The target is the RNA polymerase sigma factor 70 region 4 type 2 domain-containing protein from Sphingomonadaceae.

Target sequence: MTPAERIMMRHFLEERGRLYAVIAEKAGVSYALVRTFGRKLQNARLAHISVIPFDGCRLFLNARGVRVKRAVEILDRIERNRAQGPSLSQR

Starting binder: MFDFEKYKKEFSKRMPKESGDLKKDFIKLKKKEVEEQSKRKSPEELEREVIEAMEDFSFGLSWILKLSKENQ

Modelled complex:
């Protein structure tokens, strides 16, 4: 998972779908990158995509996808703790 | 009180081989969290939360690594 994909992962919702355009804006990435990542997640059976004419593309995390999102959040917390001091991350 | 040693073996089995020091860092994070919350939550509630986090992290980290290797 690239750094951009980790950022996008933080902006998916656990309880409802979210428009690709909103994810692109919040993550600071192109719409095309969101579309590529969304298709990756669907192919891995971590999400599904809903395309509604005139409304746009929404990504819905399934239960497995929510666990991946939570793992990203845990990884972020670990890295924040490491950044507080090299001595903390080493002992 | 919560005994991390009881669950470390199963957690290690589920963690990806490429996880490196992340197992140790996860345990350190959760030990700190359990200490902070021990006065507000029962030992059973804390145990459940740690087990769930172990499951989430081991599962999700495997996909975090797999998706890094996957190309178009």
């Amino acid at each position: 998972m690239t750094p951009a994909e980790r950022i996008m992962m933080r902006h998916f919702l656990e309880e409802r779908g979210r428009l690709y355009a909103v994810i692109a804006e919040k993550a600071g990435v192109s719409y095309a990158l969101v579309r590529t990542f969304g298709r990756k997640l669907q192919n891995a059976r971590l999400a599904h995509i809903s395309v509604i004419p005139f409304d746009g593309c929404r990504l819905f995390l399934n239960a497995r996808g929510v666990r991946v999102k939570r793992a990203v959040e845990i990884l972020d917390r670990i890295e924040r703790n490491r950044a507080q001091g090299p001595s903390l991350s080493q002992r | 009180m919560f005994d991390f040693e009881k669950y470390k073996k199963e957690f290690s089995k589920r963690m990806p081989k490429e996880s490196g020091d992340l197992k140790k860092d996860f345990i350190k994070l959760k030990k700190k969290e359990v200490e902070e919350q021990s006065k507000r939550k029962s030992p059973e509630e804390l145990e459940r939360e740690v087990i769930e986090a172990m499951e989430d992290f081991s599962f999700g980290l495997s996909w975090i690594l797999k998706l890094s290797k996957e190309n178009q």

All structures and binding effects here were computed rather than measured.

The first candidate changed L to F at position 67, in the binder's third helix, where the leucine rested against target M1. The mutation was predicted to make the binder more potent. The ring kept M1 and also reached target F37, L41, A44 and L46, so it probably filled a hydrophobic patch that leucine was too small to cover. This became the template, the design on which further mutations were made.

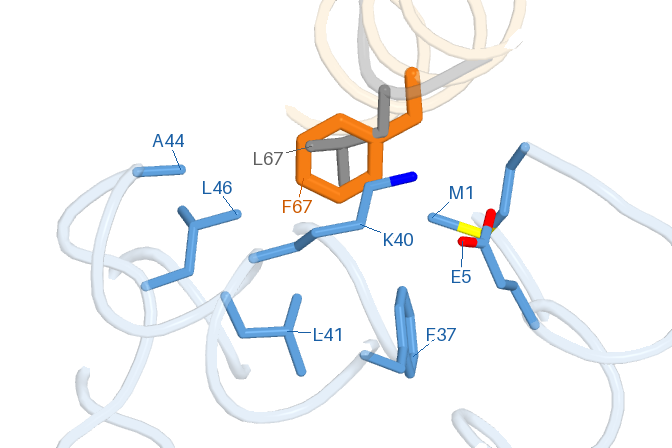
L to F at position 67 near target M1, F37, L41, A44 and L46, with the old side chain gray, the new one orange and target residues blue. Each close-up shows one of several predicted models, with close polar atoms joined by dashes; the text follows the consensus of the predictions, so the two can differ.

Next came D to E at position 56, also in the third helix. The aspartate lay against target R67 and R70 and formed salt bridges with both. Predicted affinity declined from the template. Glutamate kept the bridge to R70 but only packed against R67, and new contacts from binder N71 to target T2 and E5 did not compensate. The shorter acid seemed better spaced for the arginine pair.

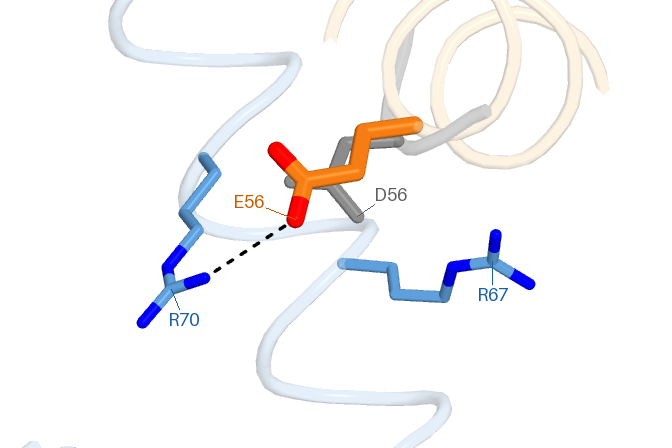
D to E at position 56, with target R67 and R70.

In the second helix, F to Y at position 26 added a hydroxyl to a ring that sat on target I74. Modelled with the target, this variant seemed a weaker binder. Tyrosine still met I74, but binder E55 lost its salt bridge to target R67, and binder D56 stopped packing on target R70. A polar group in this greasy spot may have nudged the binder out of position.

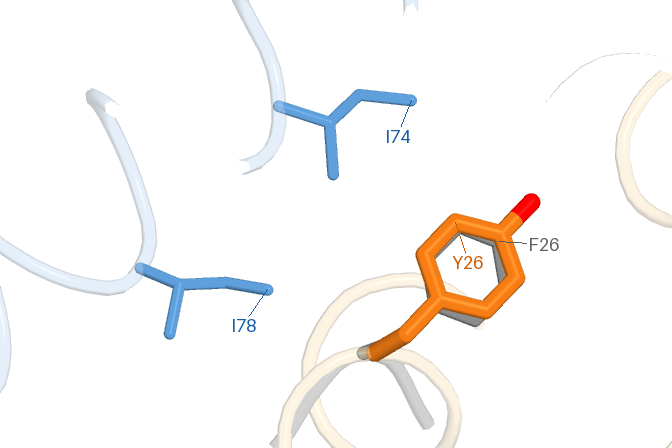
F to Y at position 26, with target I74 and I78.

E to K at position 70 reversed a charge near the binder's C-terminus, where the glutamate only grazed target K40. By prediction, this candidate bound worse than the template. The lysine made no lasting contact. Even a loosely placed acid may have helped near K40, where another positive charge would be repelled.

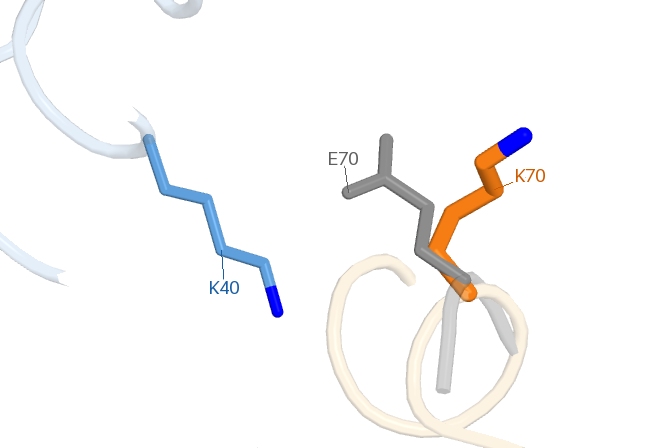
E to K at position 70, with target K40.

K to R at position 32 altered a second-helix residue with no stable contact to the target. The computed effect on binding was essentially nothing. Arginine merely brushed target N81, as might be expected of a charge-preserving swap at the rim, and the template kept its lysine.

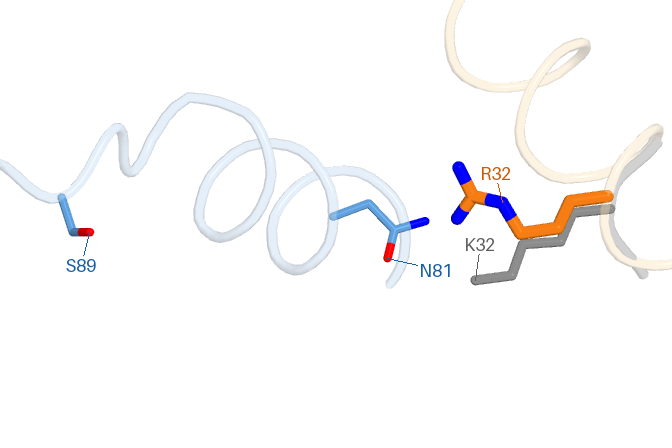
K to R at position 32, with target N81 and S89.

Its neighbor was then changed, E to N at position 33, removing an acid that formed a salt bridge with target R77. This rendered the binder far less potent in the prediction. The complex could not be modelled reliably, so there were no new contacts to read. The likely cause was the lost charge pairing, since asparagine is both neutral and shorter.

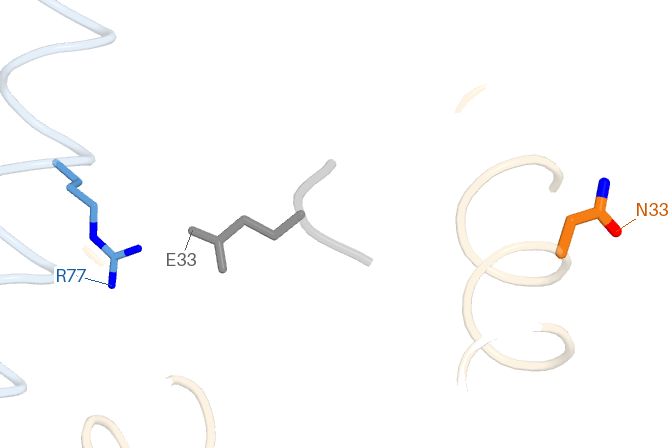
E to N at position 33, laid onto the template's pose, with target R77.

F to W at position 59 enlarged a third-helix ring that lay across target L46, R64, R67 and V68. Computed affinity fell below the template's. Tryptophan stayed against the arginines but lost L46 and V68, suggesting that it was too bulky to settle into the same space.

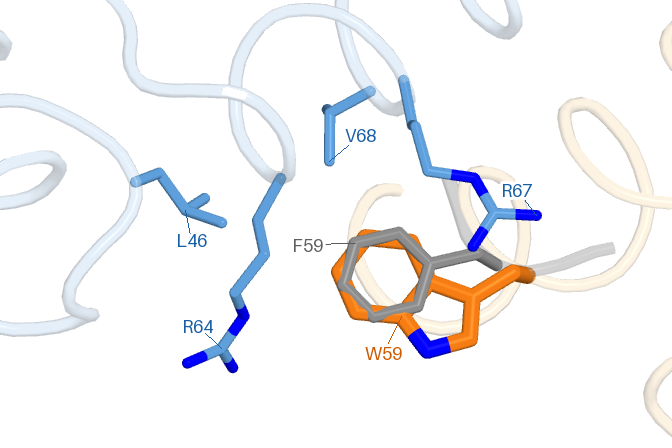
F to W at position 59, with target L46, R64, R67 and V68.

The next candidate combined E to K at position 36, W to F at 63, F to L at 67 and S to E at 68. Binder E36 had no regular partner, W63 covered target A44, L46 and V68, F67 filled its hydrophobic patch, and S68 hydrogen-bonded to the backbone of target M1. The modelled variant appeared to bind more weakly. Binder F63 lost target A44, L67 retreated to M1 alone, E68 touched M1 without the hydrogen bond, and K36 just skimmed target Q90. Undoing the first candidate's gain plausibly contributed, though the effects could not be separated.

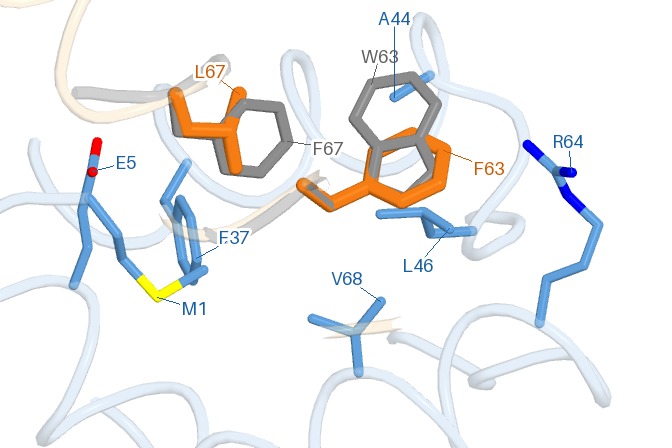
F to L at position 67 and W to F at 63, with target M1, F37, A44, L46 and V68.

Another set was D to Q at position 25, F to W at 26, S to H at 68 and N to T at 71. In the template, D25 lay on target I78 and paired with R82, F26 met I74, and S68 and N71 hydrogen-bonded to target M1 and K40, respectively. Relative to the template, this was expected to bind worse. Binder W26 added target I78 and T71 moved onto target T2, but the salt bridge and both hydrogen bonds disappeared. The extra packing apparently did not repay the polar losses.

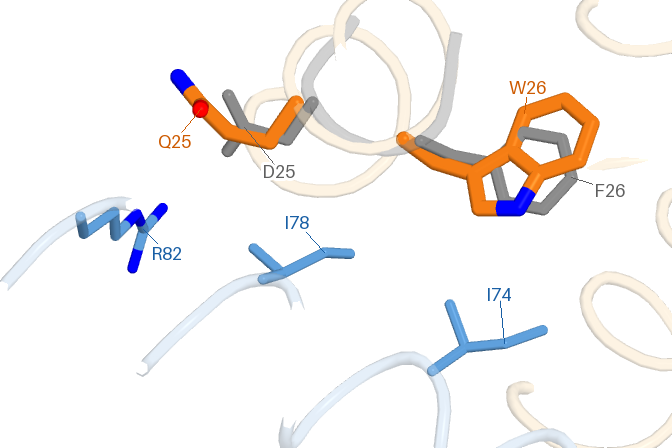
D to Q at position 25 and F to W at 26, with target I74, I78 and R82.

F to Y at position 26 was then joined by D to N at 56, F to L at 67 and N to D at 71. The old residues contacted, in order, target I74, the R67 and R70 pair, the patch around F37, and K40. Together the mutations reduced predicted binding. Binder N56 managed only a hydrogen bond to target R67, and binder L67 left the patch for K40. Binder D71 gained a salt bridge to K40 but came near the like-charged target E5. The earlier single mutations at 26 and 67 suggested that both contributed here.

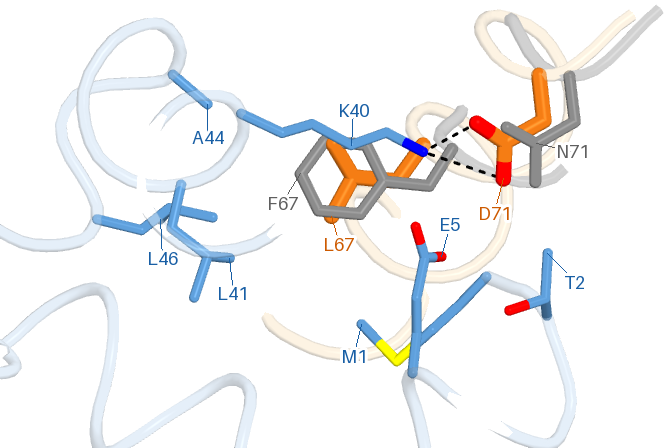
F to L at position 67 and N to D at 71, with target M1, E5, K40, L41, A44 and L46.

The following candidate carried E to V at position 33, E to N at 55, F to I at 57 and S to T at 68. The glutamates had formed salt bridges with target R77 and R67, F57 had spanned target A71, I74, L75 and I78, and S68 had bonded to target M1. It was predicted to be far less potent. Both bridges went, as did the one from binder D56 to target R70, and binder I57 reached only A71 and I74. Threonine preserved the bond to M1. Losing the acid at 33 was a likely contributor, given the asparagine result.

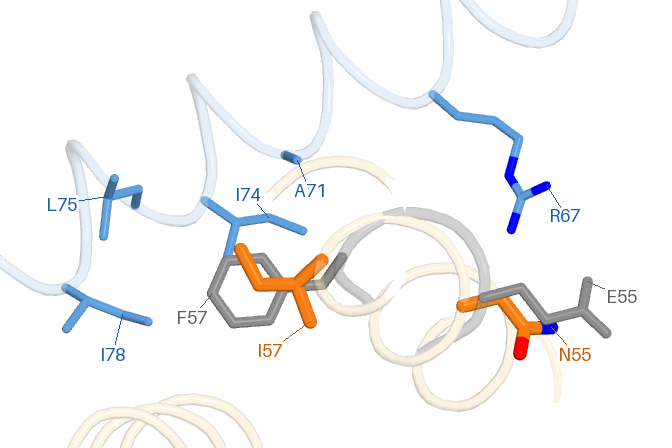
F to I at position 57 and E to N at 55, with target R67, A71, I74, L75 and I78.

Then came D to E at position 21, A to D at 53, D to Q at 56 and F to A at 59. Binder D21 and A53 had only glanced off target R82 and I74, whereas D56 held target R67 and R70, and F59 covered target L46, R64, R67 and V68. Predicted affinity showed a large decline. Binder D53 found a salt bridge to target R77, but Q56 made none, A59 hardly reached target R67, and E21 had no steady partner. With binder E55's bridge gone too, target R67 was left largely unattended, which may have been costly.

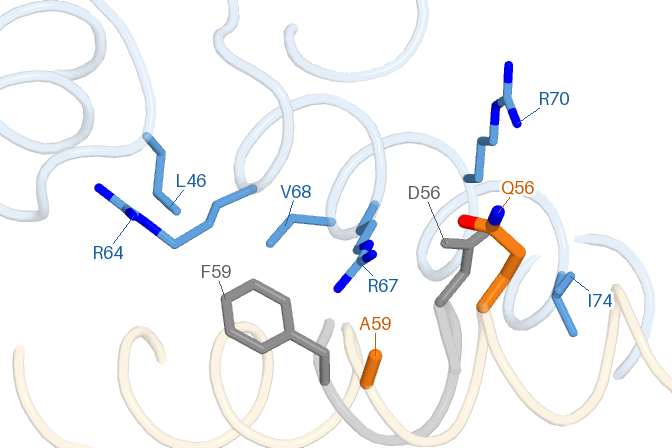
D to Q at position 56 and F to A at 59, with target L46, R64, R67, V68 and R70.

A further candidate made F to Y at position 26, A to P at 53, F to W at 57 and E to Q at 70. Both phenylalanines had packed on the target helix carrying I74, while A53 and E70 lightly touched target I74 and K40. In the model it looked a much weaker binder. Binder W57 lost target I78, which Y26 picked up, and P53 and Q70 made no persistent contact. These modest shifts hardly explained the size of the drop, although proline may have strained the third helix.

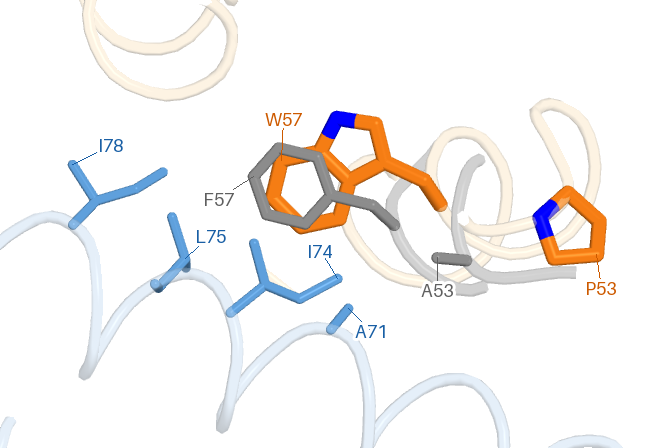
F to W at position 57 and A to P at 53, with target A71, I74, L75 and I78.

L to R at position 29 replaced a second-helix leucine that leaned on target R77. Compared with the template, the modelled variant probably bound worse. The new arginine sat close to R77, and binder E33 lost its salt bridge to that residue. Repulsion likely disturbed an arrangement in which leucine supported the side chain of R77 while glutamate met its charge.

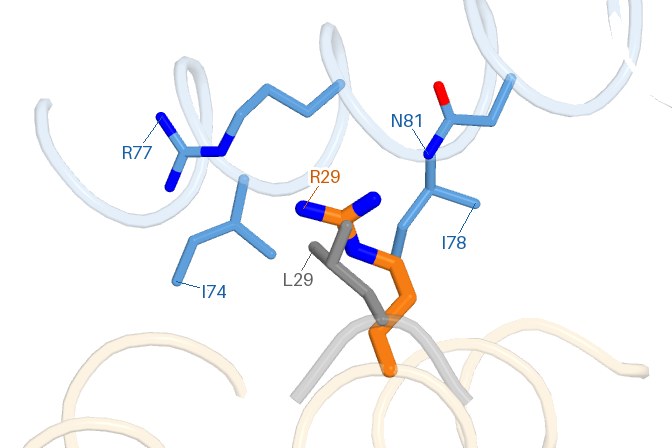
L to R at position 29, with target I74, R77, I78 and N81.

The next combination was F to Y at position 26, F to K at 57, F to M at 67 and S to Y at 68. The old rings had covered target I74, the surface from A71 to I78, and the patch around F37, while the serine bonded to target M1. Computed binding was greatly reduced, and no trustworthy pose emerged. A charged lysine facing the hydrophobic surface was one plausible cause among several.

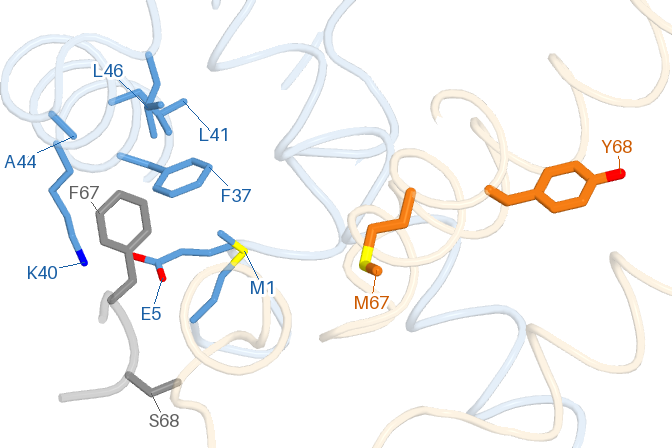
F to M at position 67 and S to Y at 68, laid onto the template's pose, with target M1, F37, L41, A44 and L46.

E to K at position 35 and R to K at 40, both binder sites away from the interface, were combined with W to F at 63 and F to L at 67, whose rings shared target A44 and L46. This made the binder less potent by prediction. Neither new lysine engaged the target, binder F63 lost target A44, and binder L67 had no steady contact at all. The result again fit a need for the ring at 67, without isolating it.

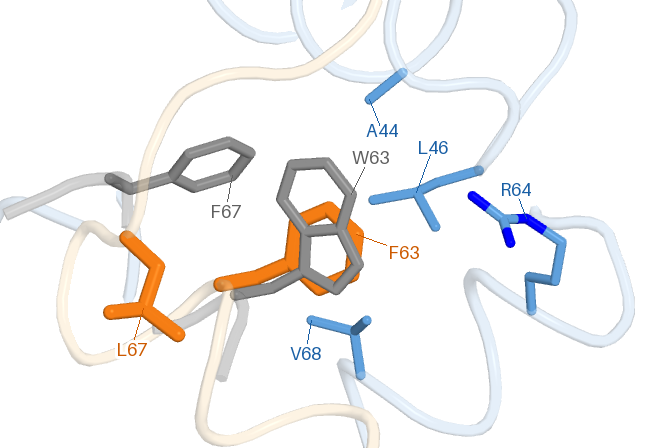
F to L at position 67 and W to F at 63, with the template laid onto the new pose beside target A44, L46, R64 and V68.

Another candidate brought together D to E at position 21, F to Y at 26, W to L at 63 and S to D at 68. The old residues had, respectively, grazed target R82, packed on I74, covered A44, L46 and V68, and bonded to M1. Predicted affinity was lower than the template's. Binder L63 lay on target R64 and V68, D68 kept the backbone bond to M1, and E21 made no stable contact. Binder E55 lost its bridge to target R67, as it had with Y26 alone, which made the tyrosine a suspect.

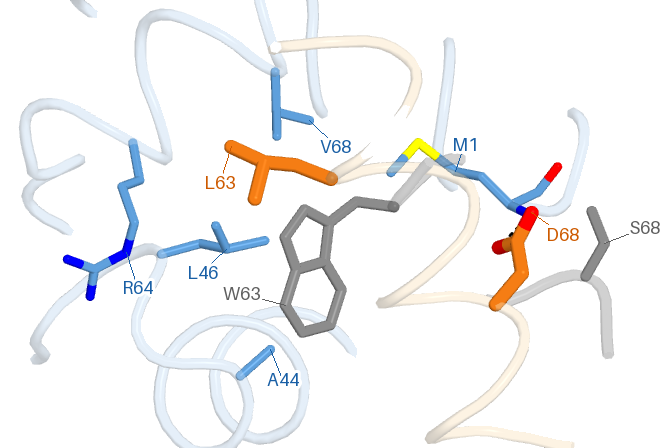
W to L at position 63 and S to D at 68, with target M1, A44, L46, R64 and V68.

W to L at position 63 and S to D at 68 were also tried with D to Q at 21 and F to E at 59. The latter two replaced the slight touch on target R82 and the ring across target L46, R64, R67 and V68. The modelled complex indicated a stronger binder, and this became the template. Binder E59 formed a salt bridge with target R67 as E55 lost its own, L63 packed on target L46, R64 and V68, and D68 held the bond to M1. Binder Q21 had no steady partner, while binder K32 gained a hydrogen bond to target N81 and L61 reached target L75. Keeping F26 and offering target R67 a new acid may explain the contrast with the previous candidate, but no mutation was isolated.

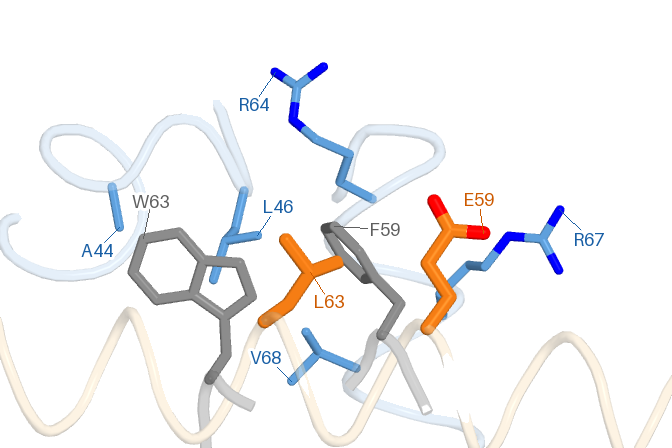
W to L at position 63 and F to E at 59, with target A44, L46, R64, R67 and V68.

That candidate was the best overall, predicted to bind far better than the start and with a confidently modelled interface. It carried Q21, E59, L63, F67 and D68.

Final binder: MFDFEKYKKEFSKRMPKESGQLKKDFIKLKKKEVEEQSKRKSPEELEREVIEAMEDFSEGLSLILKFDKENQ

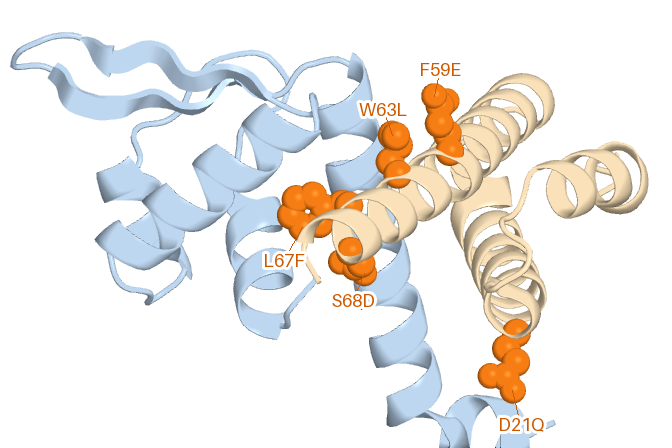
The whole final complex, with the target pale blue, the binder pale orange and side chains that differ from the start as orange spheres.

Overall, the predictions favored hydrophobic packing flanked by acids facing the target's arginines. Phenylalanine suited binder position 67, against target M1, F37, L41 and A44, and was the only gain traced to a single mutation. It also suited 26 on target I74, and 57 across target A71, I74, L75 and I78, although replacements at 57 were tested only in combinations. Binder leucines at 29 and 63 supplied packing against target R77 and around target V68.

Among the acids, the predictions favored binder E33 for target R77, and the short D56 for target R67 and R70. The best design also paired binder D25 with target R82 and binder E59 with target R67, and used a small polar residue at 68 to bond with the backbone of target M1. They disfavored positive charge at binder 29 or 70, tyrosine at 26, tryptophan at 59, a return to leucine at 67 and, most sharply among single mutations, loss of the acid at 33.